# Fitting a nanobody to a DUF2249 protein

The starting design was a 120-residue nanobody modelled against a DUF2249 domain-containing protein from an unclassified Methanimicrococcus. The target sequence may be just one domain of that protein.

Target: MTEQKIFVELDQNGIKSNFEIDLSKLKTAGDILKELKINEETALLFFKEKPIPFDEKMEKIIEETGIENIHDGDFRILKVIFDE

Starting nanobody: QVKLQQSGGGLVQPGGSLRLSCAASESISGVLAMGWYRQAPGNQRELVATIQEYVGIKYADSVKGRFTISRDNAKNTVYLQMNNLEPGDTAVYYCNLVTRVGPRDYEQYWGQGTQVTVSS

This is the structural model for those sequences.
């Protein structure tokens, strides 16, 4: 089985960073935040420009969208509270 | 541009209730989330409650069952009804608005803050 990865964009005060996450580590969308060690209470999560709940199943997102239609930066995190 | 004007707050006894309001200065398109955060002296600002498009309402565990967030789109206003207030709820409360201003670009707006004091 080919290992699959997703690329996640973090937006903090307009500064964008990109991270690669192994899809096998993700059961829910909120696991993205856990892998990046981001406090879920201070961030919003988006898929294809829409907010998504943290408990949304990654399997459901992939099944409904198709892995071939998920592009870099389709998963995005916006920090609401900044660490500085 | 968009300004958030907060009202409500004040001094209340434990067990009391307060209602906070946060009104946007104009009708706003592209709203992704509205919410309330709070900050006590010496602490970081923390989540109280949010309303997110497509997601719904989320509360911090510490306020669940006591606080209710709601919004009135006709008045461009979000509310926080706070019941059974405790001294630990003492903080400055800030409203937050998140809008999409481009395909991958967001803008955040914060209200000026309102003090809530629950005296024992």

Residues are numbered sequentially along each chain, not by an antibody scheme. All structures and binding effects here were computed, and however believable they look, none was measured.

The nanobody used all three CDR loops and part of its framework. L32 in CDR1, Q52, Y54 and V55 in CDR2, and V98 in CDR3 covered a greasy patch around the target's L44, F46 and P51. Framework residues Y37, R45 and W110 lay against the target's V80 and I81 between them. CDR3 also reached a charged region, where R100 paired with target E49, D105 paired with target K16, and R104 and Y106 flanked target R76.

Each round mutated the running best, initially this design, and was compared with it.

## The surface around target L44

Round 1 tried V98P in CDR3, and predicted affinity decreased. The valine had rested on target L44, whereas the proline met target L78 instead. The binder's L32 also lost target F46, and its R45 and W110 lost target I81. Proline restricts the backbone and lacks an amide hydrogen, so it may have shifted the loop and its neighbours.

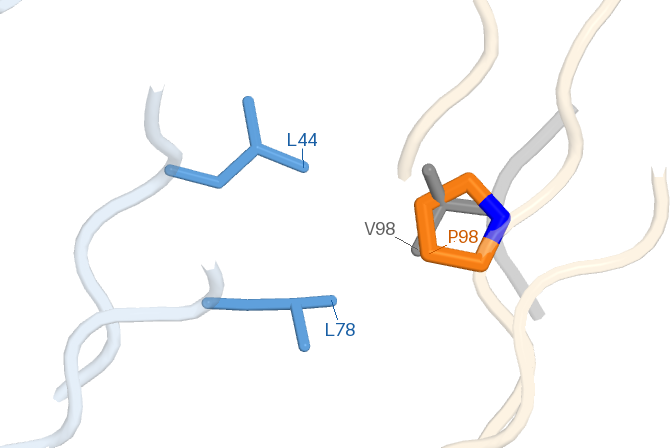
V98P beside target L44 and L78, with the old side chain in gray, the new one in orange and target residues in blue. Dashes in these pictures mark polar contacts in a single prediction; a bond that most other predictions lack is treated as absent in the text.

Round 2 combined A33L in CDR1 with Q52Y in CDR2, and the pair underperformed in silico. A33 had only grazed target L44, while Q52 lay against it. The mutant could not be placed reliably on the target. Enlarging both side chains may have crowded the spot, but this round could not apportion blame.

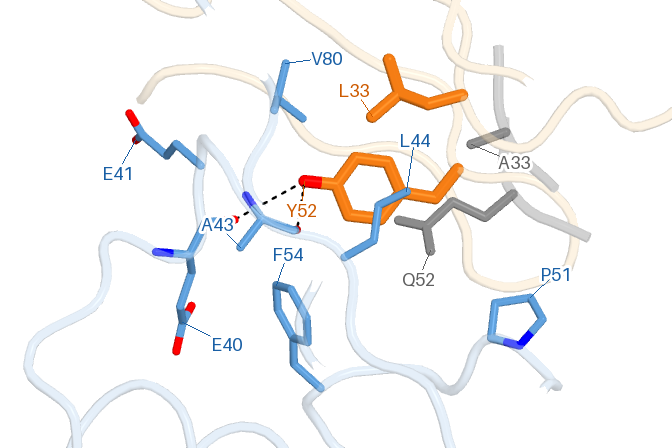
A33L and Q52Y near target E41, L44, P51 and F54.

## The tips of CDR3 and CDR2

With R104Y in round 3, predicted affinity held about level, and the starting design remained the running best. This CDR3 arginine had hydrogen-bonded to the backbone of target D72, but sat close to the like charge of target R76. Tyrosine lay against target E49 and R76, and its backbone bonded to target K16, while binder R100 lost its salt bridge. Gains and losses probably cancelled.

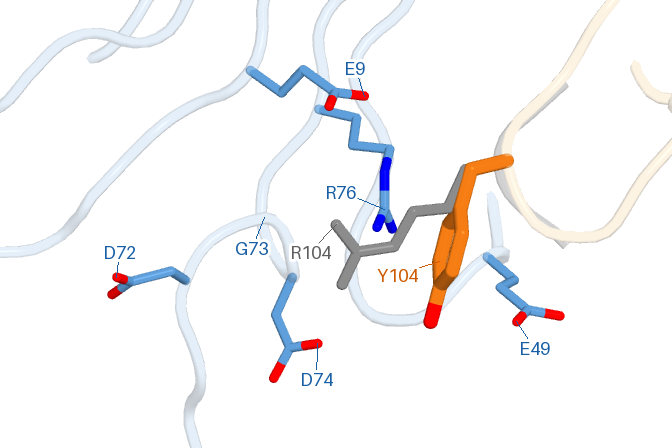
R104Y among target E49, D72, G73 and R76.

Y54D, in round 4, also made little difference in silico and was not kept. The CDR2 ring had covered target K50 and P51, whereas aspartate only brushed K50. That suggested the ring was not a major anchor.

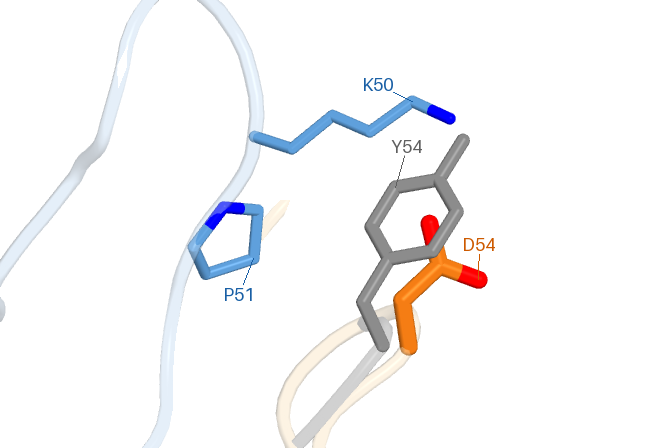
Y54D next to target K50 and P51.

## The patch at target F46 and P51

Round 5 made L32G, and the mutant underperformed in silico. The CDR1 leucine had bridged target F46 and P51, and with glycine no dependable binding arrangement emerged. Removing the side chain presumably cost hydrophobic contact and loosened the loop.

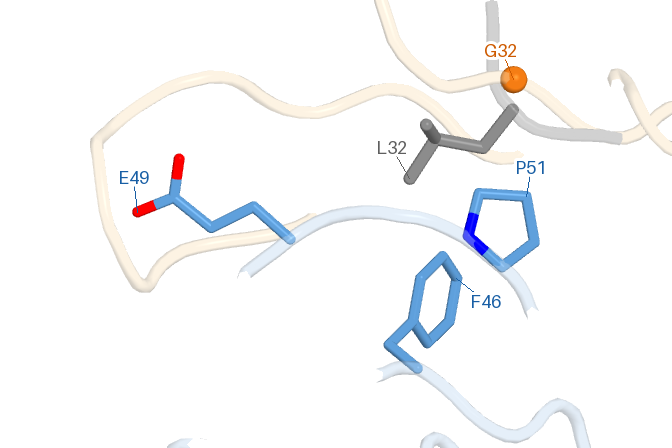
L32G facing target F46, E49 and P51.

L32Y followed in round 6, and predicted affinity decreased sharply. Again the model could not settle on a placement. With both a smaller and a larger residue faring worse, the space by target F46 and P51 seemed suited to a medium-sized aliphatic side chain.

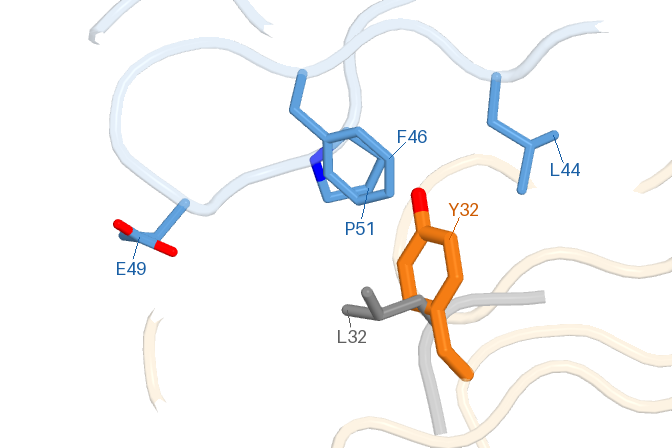
L32Y facing target L44, F46 and P51.

Round 7 tested Q52Y alone, which decreased predicted affinity. Tyrosine touched target L44 just as glutamine had, but the salt bridge from binder R100 to target E49 disappeared. The ring may have nudged the interface out of register. This mutation could therefore account for round 2's decline, leaving A33L's own effect unknown.

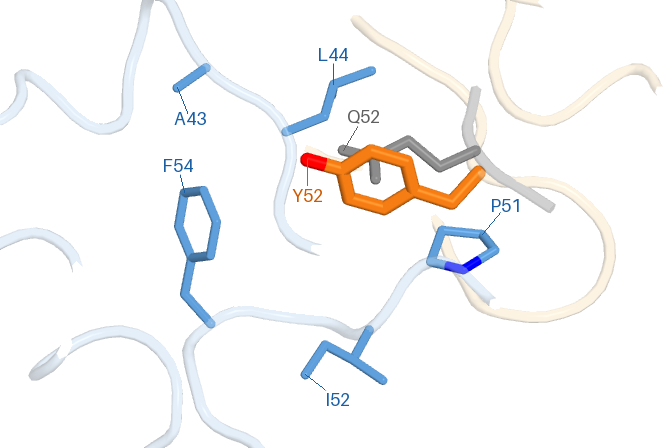
Q52Y near target L44, P51 and F54.

## Target R76 and the neighbouring patch

In round 8, Y106E outperformed the starting design in silico and became the running best. The CDR3 tyrosine had hydrogen-bonded to target R76 and leaned on target F46 and L78. Glutamate kept those nonpolar contacts and formed a salt bridge with R76, which apparently outweighed its closeness to the acidic target D11. Binder R104 also gained a salt bridge to target E9, while R100 traded its salt bridge with target E49 for a bond to that residue's backbone.

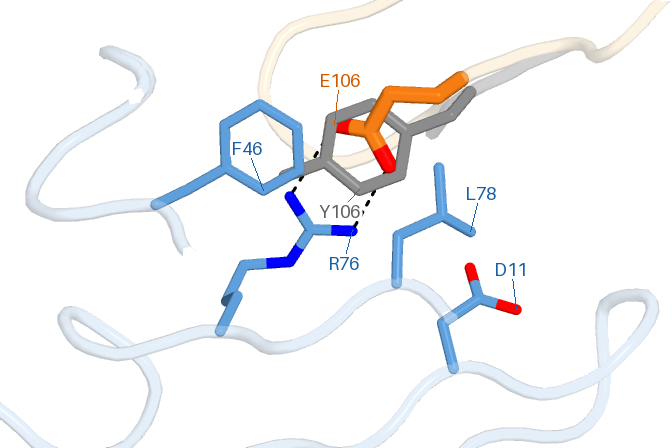
Y106E among target D11, F46, R76 and L78.

Predicted affinity decreased steeply with Q52D in round 9. Glutamine had lain against target L44, but the aspartate variant had no trustworthy placement. Burying a short, charged side chain beside leucine is probably costly. Together with the tyrosine result, this pointed to a neutral residue of moderate size.

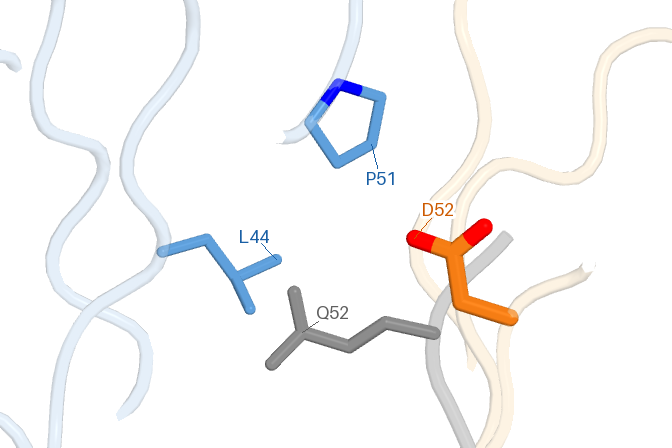
Q52D beside target L44 and P51.

Round 10 paired R100Q with the reversion E106Y, and predicted affinity decreased. Q100 hardly reached target E49, whose backbone the arginine had bonded. Y106 lay against target F46, R76 and L78 but could not supply the salt bridge. Either CDR3 change might have been responsible.

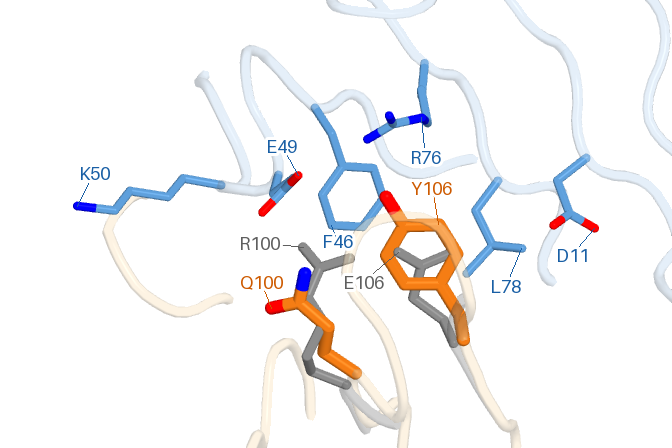
R100Q and E106Y near target F46, E49, R76 and L78.

## The acidic loops at target E40 and E49

Round 11 introduced K58R and V98I, which together increased predicted affinity and were carried forward. In CDR2, K58 had only skimmed target E40, E41 and F54, whereas arginine bonded to the E40 backbone and rested on F54. I98 kept valine's contact with target L44 using a slightly larger side chain. Elsewhere, binder Y37 and R45 moved from target I81 to F82, and R104 gained a salt bridge with target E49. Neither mutation was tested alone, so the credit belonged to the pair.

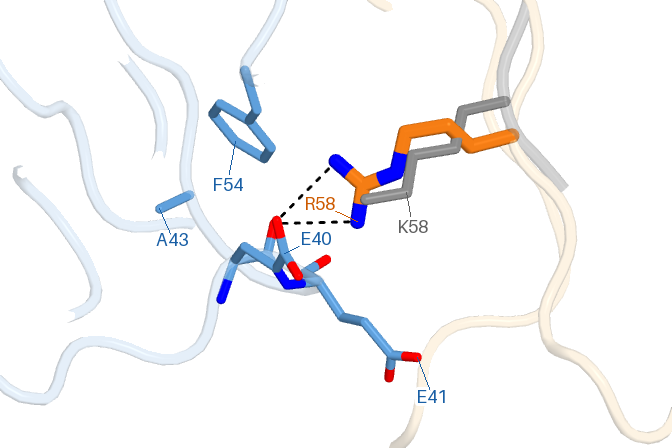
K58R near target E40, E41 and F54.

R104M, in round 12, underperformed badly in silico. The arginine now formed salt bridges with target E9 and E49 and bonded to the backbone of target G73. Methionine still touched target E49 and R76 but lost the polar links. Tyrosine had been tolerated before those salt bridges existed, so the value of this charge seemed to depend on its surroundings.

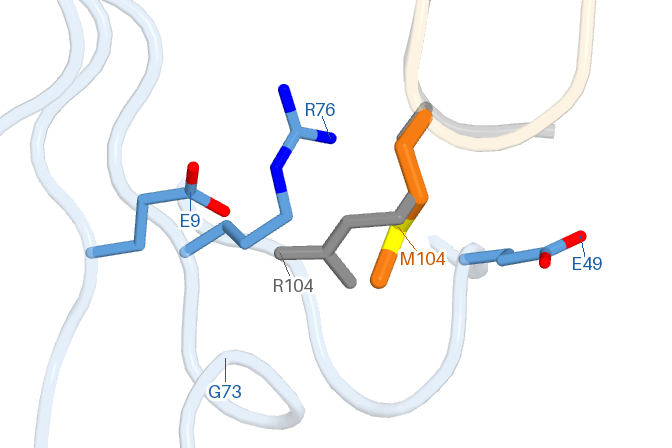
R104M among target E9, E49, G73 and R76.

Round 13 made R100N, with a large decrease in predicted affinity. Arginine had reached the backbone of target E49, while asparagine kept no consistent contact with the target. It was probably too short to span the gap, and it also removed a positive charge near the glutamate.

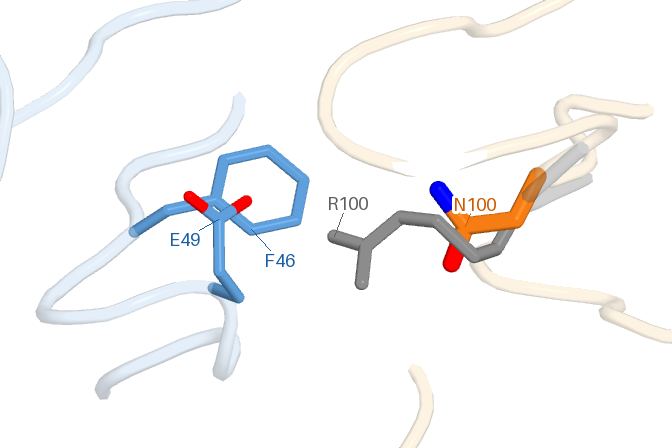
R100N near target F46 and E49.

## CDR1 against target L44

A33M increased predicted affinity in round 14 and joined the running best. Where alanine had scarcely met target L44, methionine settled against it. Binder Y37 also gained a hydrogen bond to the backbone of target E41, and R58 formed a salt bridge with target E40. The flexible, unbranched side chain may have filled spare room in a way that the leucine and tyrosine pair of round 2 could not.

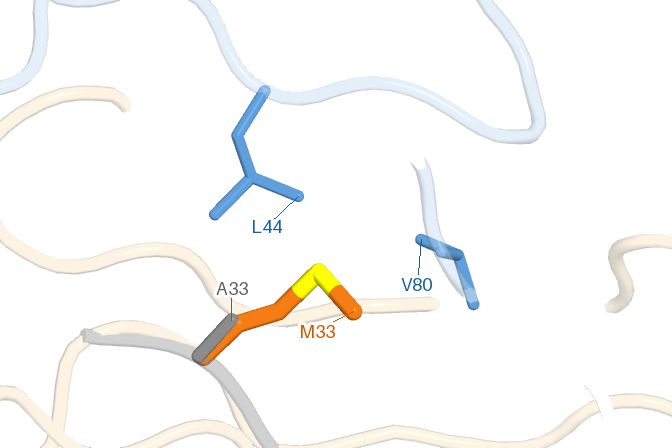
A33M beside target L44 and V80.

## CDR3 from target E49 to V80

Round 15 brought P103K and R104W, and the combination underperformed in silico. Lysine made a salt bridge with target E49, which proline had hardly touched. Tryptophan lay against target K48 and E49 but gave up arginine's salt bridges and hydrogen bonds. Given round 12, losing R104 was the likelier cause, though the effects were not separated.

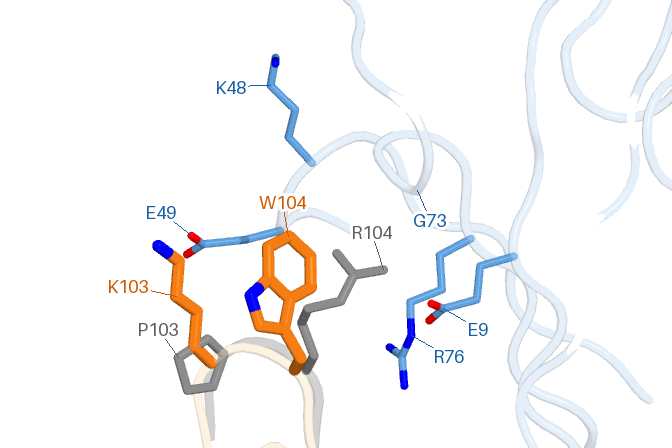
P103K and R104W near target E9, K48, E49 and R76.

P103L, in round 16, left predicted affinity essentially unchanged and was not adopted. Leucine made fuller contact with target E49 than proline had, but a nonpolar group probably gains little from an exposed glutamate.

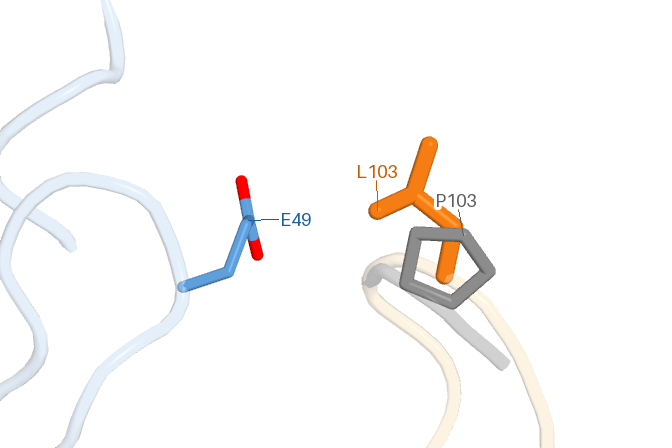
P103L next to target E49.

In round 17, N96D underperformed by a wide margin in silico. Both residues at this CDR3 position only grazed target V80, so direct contacts did not explain the drop. Elsewhere, binder Y37 lost its bond to target E41, R45 its salt bridge with target D83, and R104 its backbone bond to target R76. A negative charge in a sheltered spot may have disturbed the wider fit.

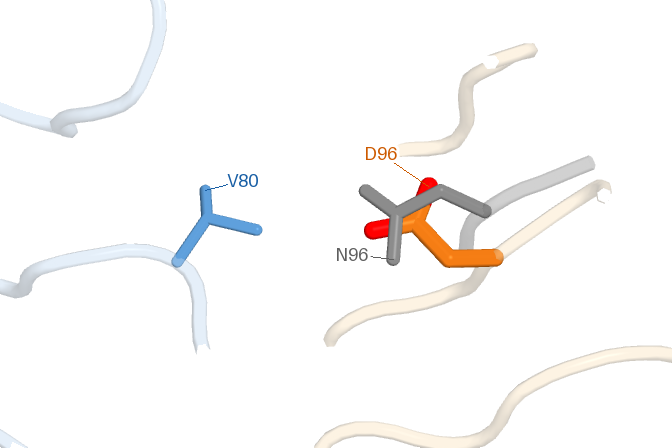
N96D near target V80.

Round 18 tried R100Q by itself, and predicted affinity decreased. Glutamine preserved the hydrogen bond to the backbone of target E49 and removed a like charge near target R76, so the contacts offered no clear reason. Since asparagine had done worse still against its own parent, both reach and positive charge may have mattered.

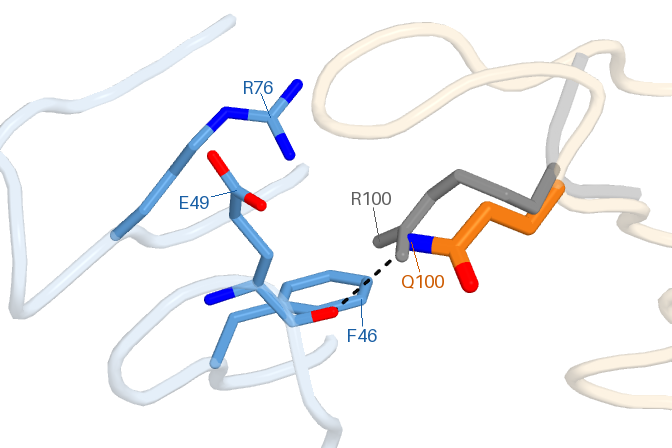
R100Q near target F46, E49 and R76.

Round 19 made the reversion E106Y alone, which underperformed in silico. Tyrosine covered target F46 and L78 but gave up the salt bridge to target R76, and binder I98 lost target L44. Although R100 regained its salt bridge with target E49, the result agreed with round 8 in favoring glutamate.

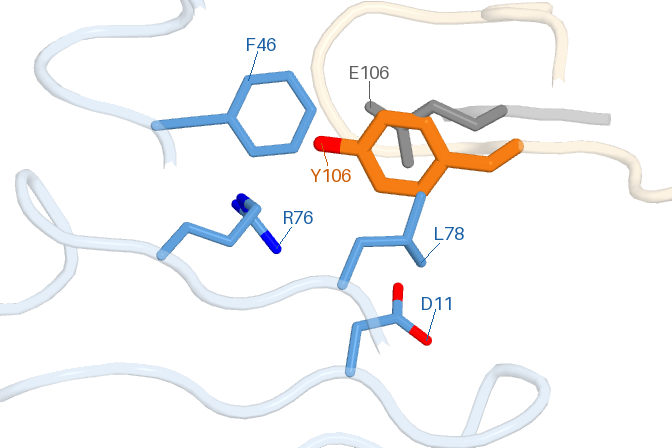
E106Y among target D11, F46, R76 and L78.

## What this target wants from a binder

The best design overall came from round 14 and carried A33M, K58R, V98I and Y106E. It far outperformed the starting design in silico, with a confidently predicted interface.

Final nanobody: QVKLQQSGGGLVQPGGSLRLSCAASESISGVLMMGWYRQAPGNQRELVATIQEYVGIRYADSVKGRFTISRDNAKNTVYLQMNNLEPGDTAVYYCNLITRVGPRDEEQYWGQGTQVTVSS

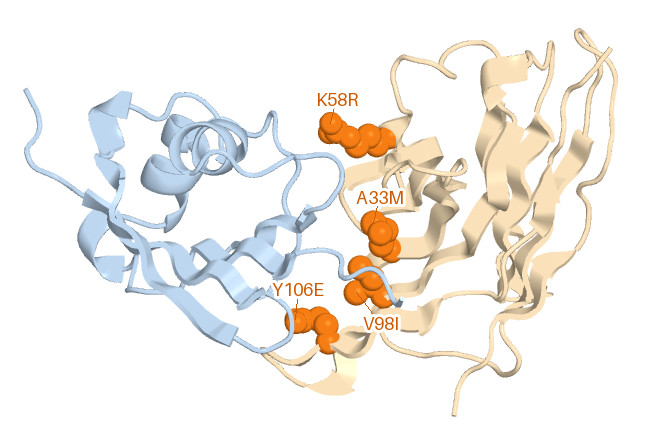
The whole final complex, with the target in pale blue, the binder in pale orange and the side chains that differ from the start as orange spheres.

The predictions favored a closely fitted, uncharged centre. On the binder, that meant leucine at 32 against target F46, with methionine at 33, glutamine at 52 and isoleucine or valine at 98 around target L44. Framework residues Y37, R45 and W110, along with Q108 in CDR3, held the target's stretch from K79 to D83, although they were never varied.

Around that centre, the predictions favored complementary charges: glutamate at binder position 106 for target R76, arginine at 104 for target E9 and E49, and arginine at 100 beside E49. Arginine at 58 suited target E40, though it was only tested together with V98I. Binder positions 54 and 103 each tolerated a substitution without benefit.

The changes to avoid, by these predictions, were glycine at 32, tyrosine at 32 or 52, proline at 98, aspartate at 52 or 96, and neutral replacements for R100 or, once its salt bridges had formed, R104.